Student: The site on this Mesorhizobium thioesterase sets a helix rich in aspartates beside hydrophobic loops and strands. How does a nanobody meet charge and grease at once?

The target sequence: MDATRRFATMVTDDLIDGYGHMNMAHYLGAFSRAADVRLDDAIRLGPDGSIVSGLVTAEARVAYKKEAMRGDDLLLTTWIADLDEKRVHVAQTMVRGDGALLSTAEQLLLNFSLLSRRVEPFLPGVMAELGRLAEVDSGTFDPGLVSRRMGIRRMV

The starting nanobody, numbered sequentially rather than by an antibody scheme: EVQLVESGGGLVQPGGSLRLSCVGSGRLDSSYLLGWYRQAPGQEPEFLARILRSGRAVYADSVKGRFTISRDLAKSTVYLQMDYLKPEDTAVYYCNAFSFRLLEEAWGQGTQVTVSS

Predicted complex (target, then binder):
């Protein structure tokens, strides 16, 4: 269950910039891969194994706290912060093997159909699975990880 | 653009085994959905297996229990272990990679598998 909430990786040589640090763009890359692992249930396959739909990022915010260095072990955590019929809002952290918080992120992802080439509602079964993950995540992450300017706005 | 090259095909007797490999140019990281298909002459392409970004695998009923998909991300390689091969498994086998991040799909050129006594 928690296995998909956590994503472990390492800073390899190809991620390093000219100053010996992980390039800022590769932080987002790592967050994106972590979100992919958490949200695999959103992928819809056809009966023939074809890929029908999945989540694409519409917005991302990354905060850089400390530098990641060559050879650092990284543990990324992804929580589902909010969910509606066609969107997922995730909150994320990146922690080094020594426990240091290196970065935080949030992403707003949209369910994109390769067939219609439009954003579409999740199928009911997919929605149910994502809802279960959102319930597991509820109240388990720092609400300060998400900004008030990103997310799913509901009219009151 | 990622490029894919299959290997490991060949001639094998019924009941035998083969392991196909597919190496990607550049880095096939965990963001790629990786899969295997096959096509026999005069037939439609057939889905066999796909490994998802979490590492979970999905199989077509026709090969479940006999075929195993796996990946080695450090080597940018996806594998198809094929056991208990039958003459009807004779086909050209293709690997496939897809990324929602890049909206990019790549196919290999294929490797021939022939199961014959």
């Amino acid at each position: 269950m928690d296995a998909t909430r956590r994503f472990a990786t390492m800073v390899t040589d190809d991620l390093i910039d000219g100053y010996g640090h992980m390039n800022m763009a590769h932080y987002l890359g790592a967050f994106s891969r972590a979100a992919d692992v958490r949200l695999d249930d959103a992928i819809r396959l056809g009966p023939d194994g074809s890929i029908v739909s999945g989540l694409v990022t519409a917005e991302a915010r990354v905060a850089y706290k400390k530098e990641a260095m060559r050879g650092d072990d990284l543990l990324l955590t992804t929580w589902i912060a909010d969910l509606d019929e066609k969107r997922v809002h995730v909150a994320q952290t990146m922690v080094r093997g020594d426990g240091a918080l290196l970065s935080t992120a949030e992403q707003l992802l949209l369910n994109f159909s390769l067939l219609s080439r439009r954003v579409e509602p999740f199928l009911p079964g997919v929605m149910a699975e994502l809802g279960r993950l959102a319930e597991v995540d509820s109240g388990t992450f720092d609400p300060g990880l998400v900004s008030r300017r990103m997310g799913i706005r509901r009219m009151v | 653009e990622v490029q894919l090259v299959e290997s490991g095909g060949g001639l094998v007797q019924p009941g035998g085994s083969l392991r196909l490999s597919c190496v990607g140019s550049g880095r096939l990281d965990s963001s790629y959905l990786l899969g295997w298909y096959r096509q026999a002459p005069g037939q439609e392409p057939e889905f066999l297996a796909r490994i998802l970004r979490s590492g979970r695998a999905v199989y077509a009923d026709s090969v479940k229990g006999r075929f195993t998909i796996s990946r080695d991300l450090a080597k940018s390689t996806v594998y198809l272990q094929m056991d208990y091969l039958k003459p009807e498994d004779t086909a050209v086998y293709y690997c496939n990679a897809f990324s929602f991040r890049l909206l990019e799909e790549a196919w290999g050129q294929g490797t021939q598998v022939t199961v014959s006594s």

Tutor: All structures and binding outcomes here come from computation, not measurement. At the start, the binder's R53, R56 and R101 pair with the target's D36, D40 and D41, while the binder's L33, R50, F98 and F100 gather around the target's I51.

Student: Is binding lower or higher after R27K in CDR1?

Tutor: Neither; it is predicted to be essentially the same. Lysine keeps arginine's salt bridge to the target's D14, so either positive side chain seems to serve. The starting design remains the running best.

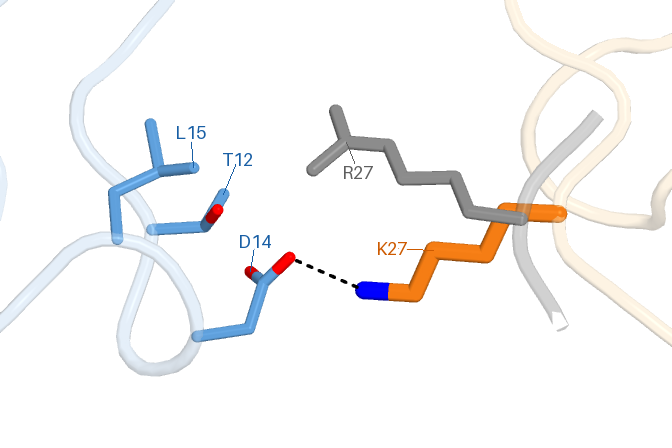
R27K near the target's T12, D14 and L15, with the old side chain gray, the new one orange and target residues blue. Throughout, dashed lines are the polar contacts of just the one model drawn; the text counts only contacts that most of the models share.

Student: Does S30L, also in CDR1, weaken binding?

Tutor: No, it is predicted to strengthen it. Serine only grazes the target's F7 and R33, whereas leucine settles against F7, plausibly burying its aromatic surface. Elsewhere, the binder's Y37 gains a hydrogen bond to the target's D48 backbone, and its V58 and F100 reach the target's L45 and L55, respectively. S30L joins the running best.

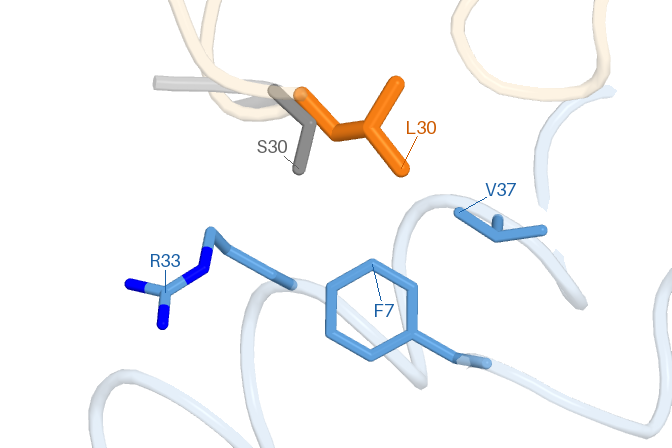
S30L beside the target's F7, R33 and V37.

Student: Does R53H in CDR2 tighten or loosen the complex?

Tutor: Neither; the modelled complex is about as tight. Histidine gives up the salt bridges to the target's D36 and D40, but lies against D36 and V37 and keeps the backbone hydrogen bond to D40. Exposed ion pairs may be worth little once water is displaced. R53 stays.

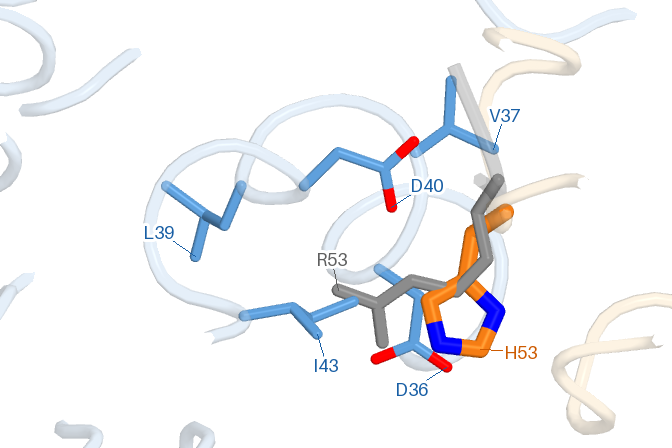
R53H among the target's D36, V37, L39, D40 and I43.

Student: Would S54A, next door, tighten or loosen the grip?

Tutor: Tighten it, the model predicts. The serine hydroxyl's hydrogen bond to the target's D40 disappears, while the backbone bond and packing there remain. The contacts don't explain the gain, though a methyl may be cheaper to bury than a hydroxyl. S54A is carried forward.

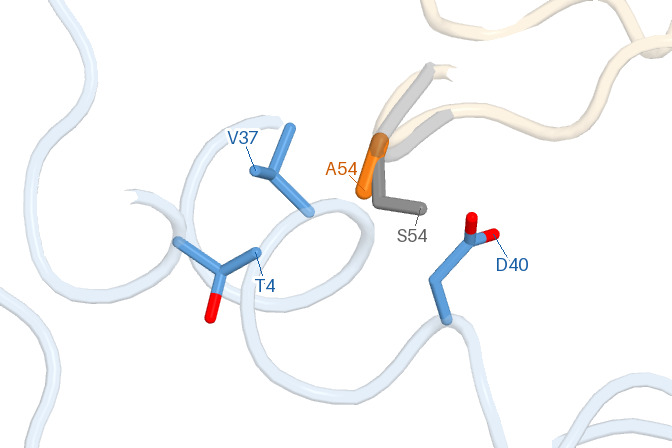
S54A near the target's T4, V37 and D40.

Student: Does R101Y in CDR3 retain, exceed or fall short of the running best's binding?

Tutor: It falls short in the prediction. Arginine rests on the target's S32 and forms a salt bridge with D36. Tyrosine touches and hydrogen-bonds to D36, but a neutral group apparently cannot replace the charge here. R101 stays.

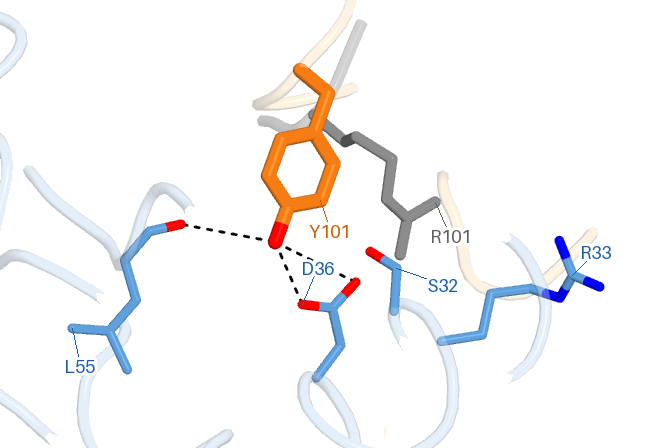
R101Y with the target's S32, R33, D36 and L55.

Student: With A54 now in place, is binding lower or higher after R53H?

Tutor: Again the prediction is essentially unchanged. Histidine loses the salt bridges but hydrogen-bonds to the target's D40 and still packs against D36 and I43. The binder's D29 also pairs with the target's R33, and its R101 gains contacts with D36 and T57, which may compensate. The running best keeps arginine.

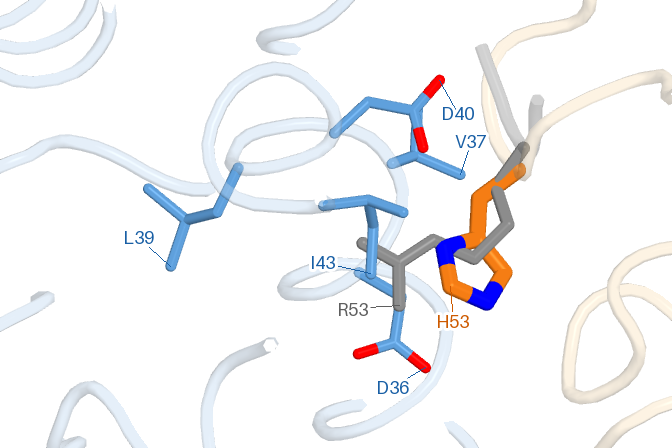
R53H alongside the target's D36, V37, L39, D40 and I43.

Student: Does L30I/L102S, in CDR1 and CDR3, weaken binding?

Tutor: No, predicted binding strengthens. Isoleucine keeps leucine's contact with the target's F7 and adds R33 and V37, so its branched shape may fit this patch more closely. Binder position 102 has no lasting target contact as leucine or serine. The visible change is at 30, but neither substitution appears alone, so they share the credit and both enter the running best.

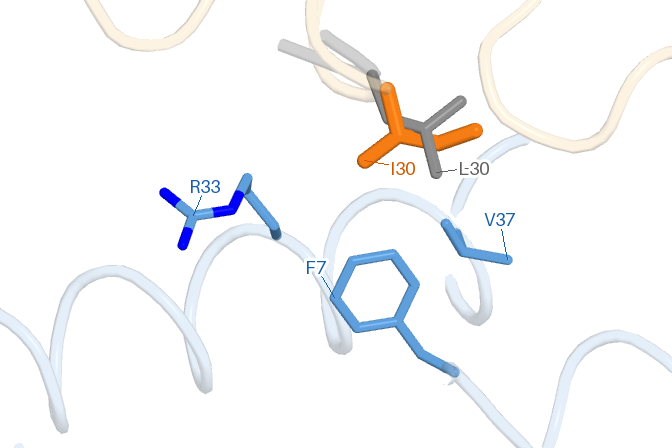
L30I beside the target's F7, R33 and V37.

Student: Does A54I in CDR2 tighten or loosen the complex?

Tutor: It loosens the modelled complex. Isoleucine keeps alanine's contacts with the target's D40 and also reaches T4 and V37, yet more contact brings no benefit. Since alanine outdoes both serine and isoleucine, this spot beside a carboxylate seems to favor something small and nonpolar. A54 stays.

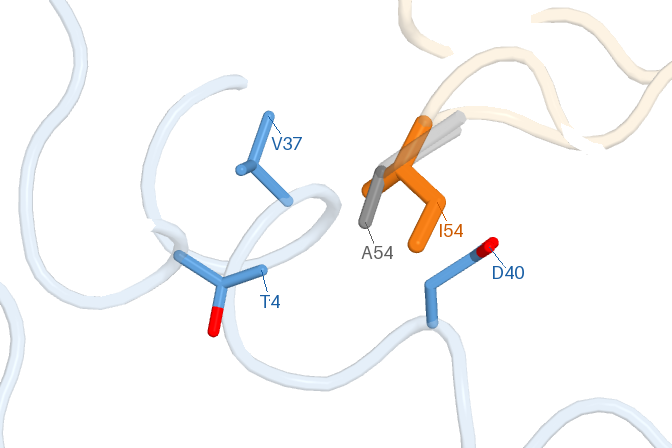
A54I near the target's T4, V37 and D40.

Student: Would R50W in CDR2 tighten or loosen the grip?

Tutor: Loosen it, and by a large predicted margin. Arginine lies along the target's L45 and I51 and hydrogen-bonds to the G49 backbone; tryptophan keeps only I51. A rigid ring probably cannot imitate a flexible chain with a greasy stem and a polar tip. R50 stays.

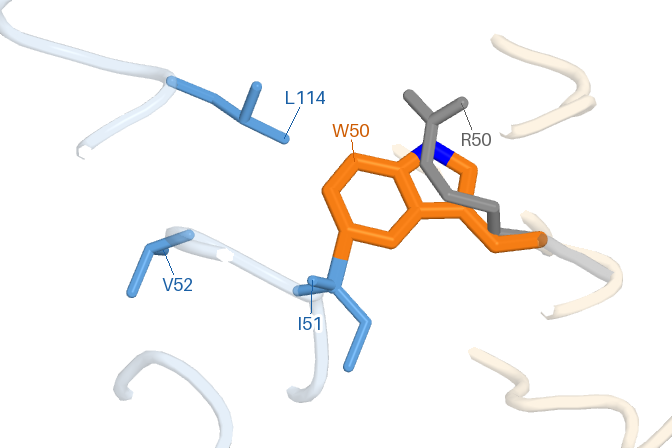
R50W with the target's I51, V52 and L114, the old binder laid onto the new pose.

Student: Does D29G in CDR1 retain, exceed or fall short of the running best's binding?

Tutor: It is predicted to retain it. Aspartate leans on the target's R33 and glycine makes no steady contact, while the binder's R101 picks up a hydrogen bond to the target's T57. The contact at 29 looks dispensable, but the running best is unchanged.

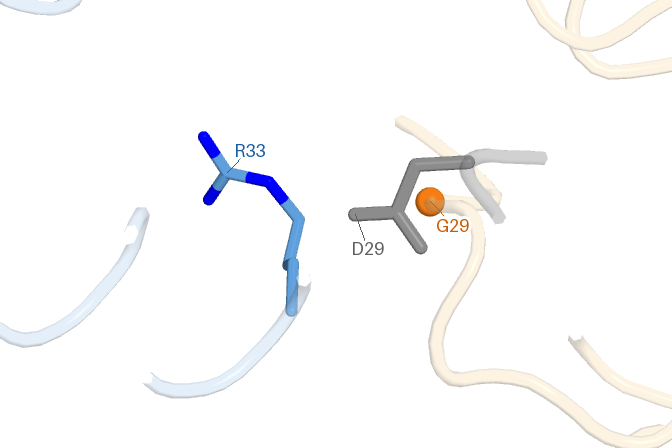
D29G next to the target's R33.

Student: Is binding lower or higher after G55R in CDR2?

Tutor: Lower, by prediction. Glycine just brushes the target's D40, and arginine finds no stable partner despite the acids nearby. The contacts offer little explanation; perhaps the loop needs a backbone shape that glycine adopts most easily. G55 stays.

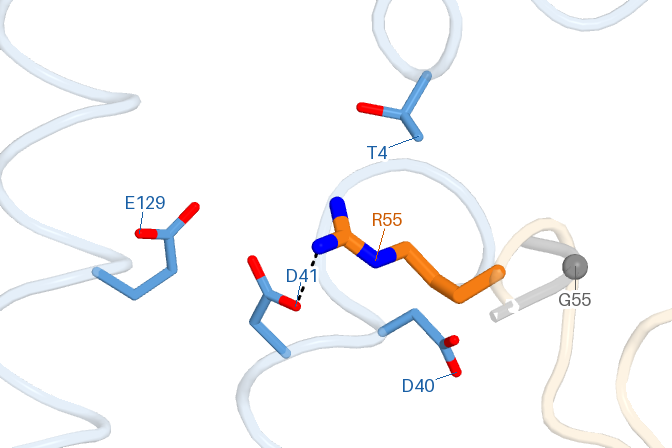
G55R with the target's T4, D40, D41 and E129.

Student: Does L33Y in CDR1 weaken binding?

Tutor: Yes, in the model it does. Tyrosine touches the target's I43 and I51, as leucine does. However, the binder's R50 loses its packing on L45 and I51, and its R53 loses a hydrogen bond to the target's D36 backbone. The larger ring seems to displace its neighbors, so L33 stays.

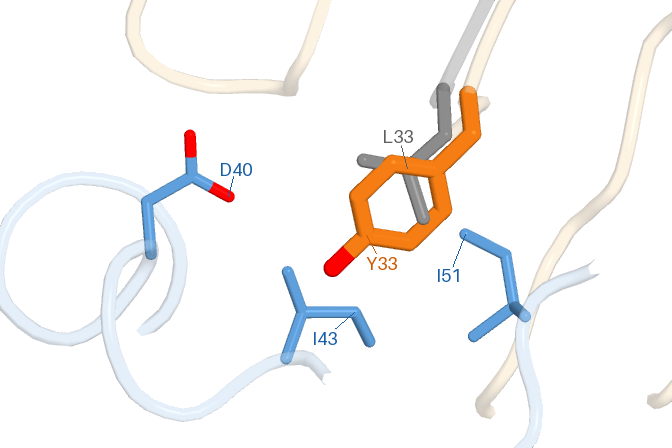
L33Y near the target's D40, I43 and I51.

Student: Does F100W in CDR3 tighten or loosen the complex?

Tutor: Neither; the computed grip is about the same. Both rings cover the target's I43, I51, S53, G54, V56 and L114. Tryptophan trades packing on L55 for a hydrogen bond to its backbone, while some contacts elsewhere lapse, including that of the binder's F98 with the target's L114. Gains and losses may cancel, and F100 stays.

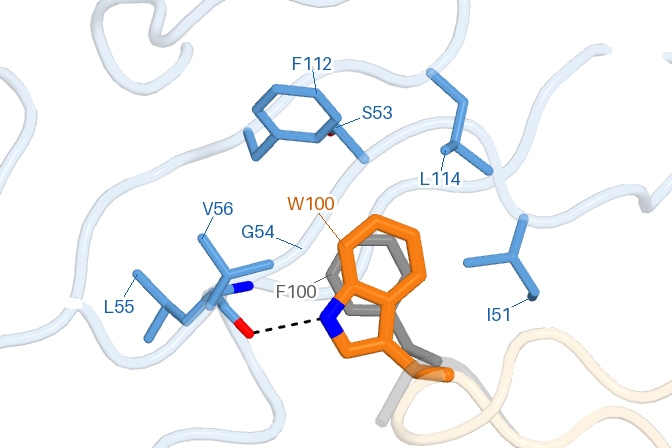
F100W against the target's I51, S53, G54, L55, V56, F112 and L114.

Student: Would A54I/F98S, in CDR2 and CDR3, tighten or loosen the grip?

Tutor: The prediction is a far looser grip. Isoleucine again adds contact with the target's T4. Phenylalanine at 98 covers the target's I51 and L114, whereas serine scarcely reaches I51. The binder's R50 and R53 also come away from I51 and I43, respectively. A54I alone costs less, which suggests that losing the ring adds to the damage. Neither is kept.

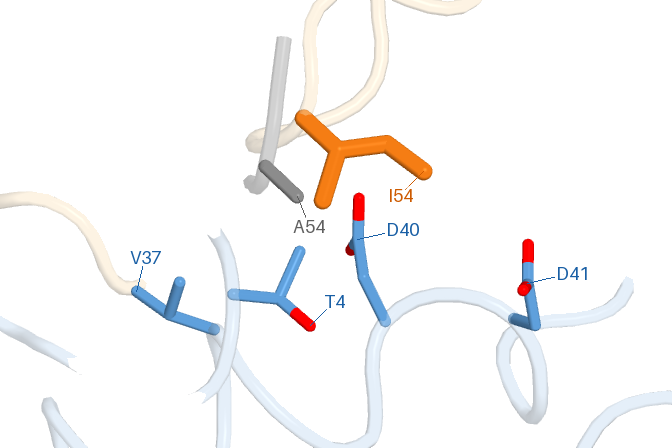
A54I with the target's T4, V37, D40 and D41.

Student: Does G55E/F98G, in the same loops, retain, exceed or fall short of the running best's binding?

Tutor: It is predicted to fall short. Glutamate at 55 loses glycine's faint touch on the target's D40 and finds no lasting partner. Glycine at 98 leaves L114 and only skims I51, and the binder's R50, R53 and A54 each lose some packing, though R53 and R101 gain some too. Either substitution could be responsible, and neither is kept.

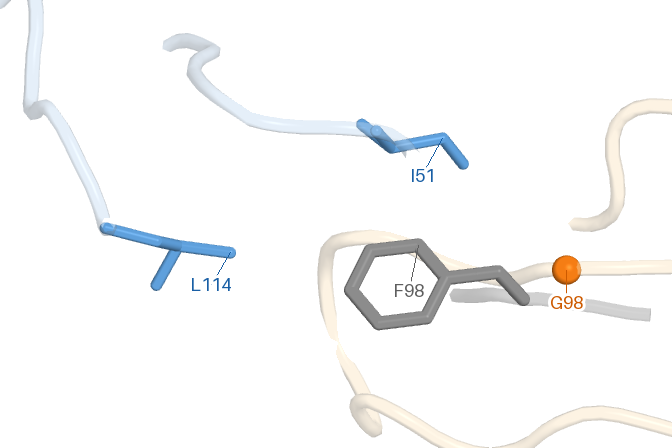
F98G near the target's I51 and L114.

Student: Which design is best overall?

Tutor: The one carrying S30I/S54A/L102S. It is predicted to bind far better than the start, with a confidently modelled interface.

Its sequence: EVQLVESGGGLVQPGGSLRLSCVGSGRLDISYLLGWYRQAPGQEPEFLARILRAGRAVYADSVKGRFTISRDLAKSTVYLQMDYLKPEDTAVYYCNAFSFRSLEEAWGQGTQVTVSS

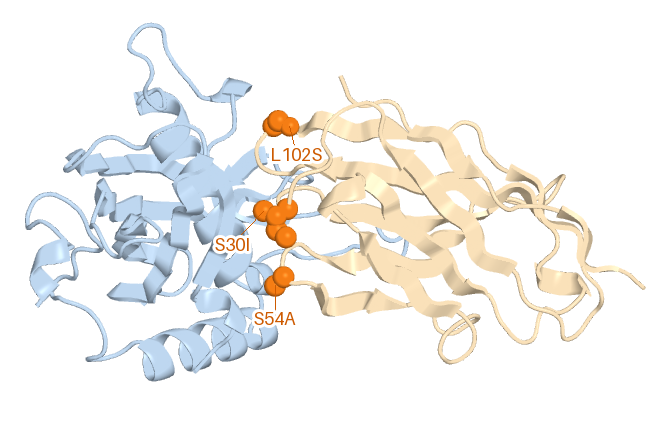
The whole final complex, with the target pale blue, the binder pale orange and side chains that differ from the start as orange spheres.

Student: So what does this target want from a binder?

Tutor: The predictions favor a close hydrophobic fit around the target's I43, I51 and L114: leucine at binder position 33, phenylalanine at 100, where tryptophan also serves, and probably phenylalanine at 98. They favor arginine at 50, spanning the target's L45 and I51 to reach the G49 backbone, and a branched aliphatic side chain at 30 against the target's F7.

Along the acidic helix, they favor a positive charge at binder position 101 for the target's D36, alanine at 54 against D40, and glycine at 55. Position 53 accepts arginine or histidine, 27 accepts arginine or lysine, and 29 can do without its side chain. They disfavor bulky rings at 33 and 50, tyrosine at 101, a large side chain at 54 or 55, and, less certainly, shrinking 98.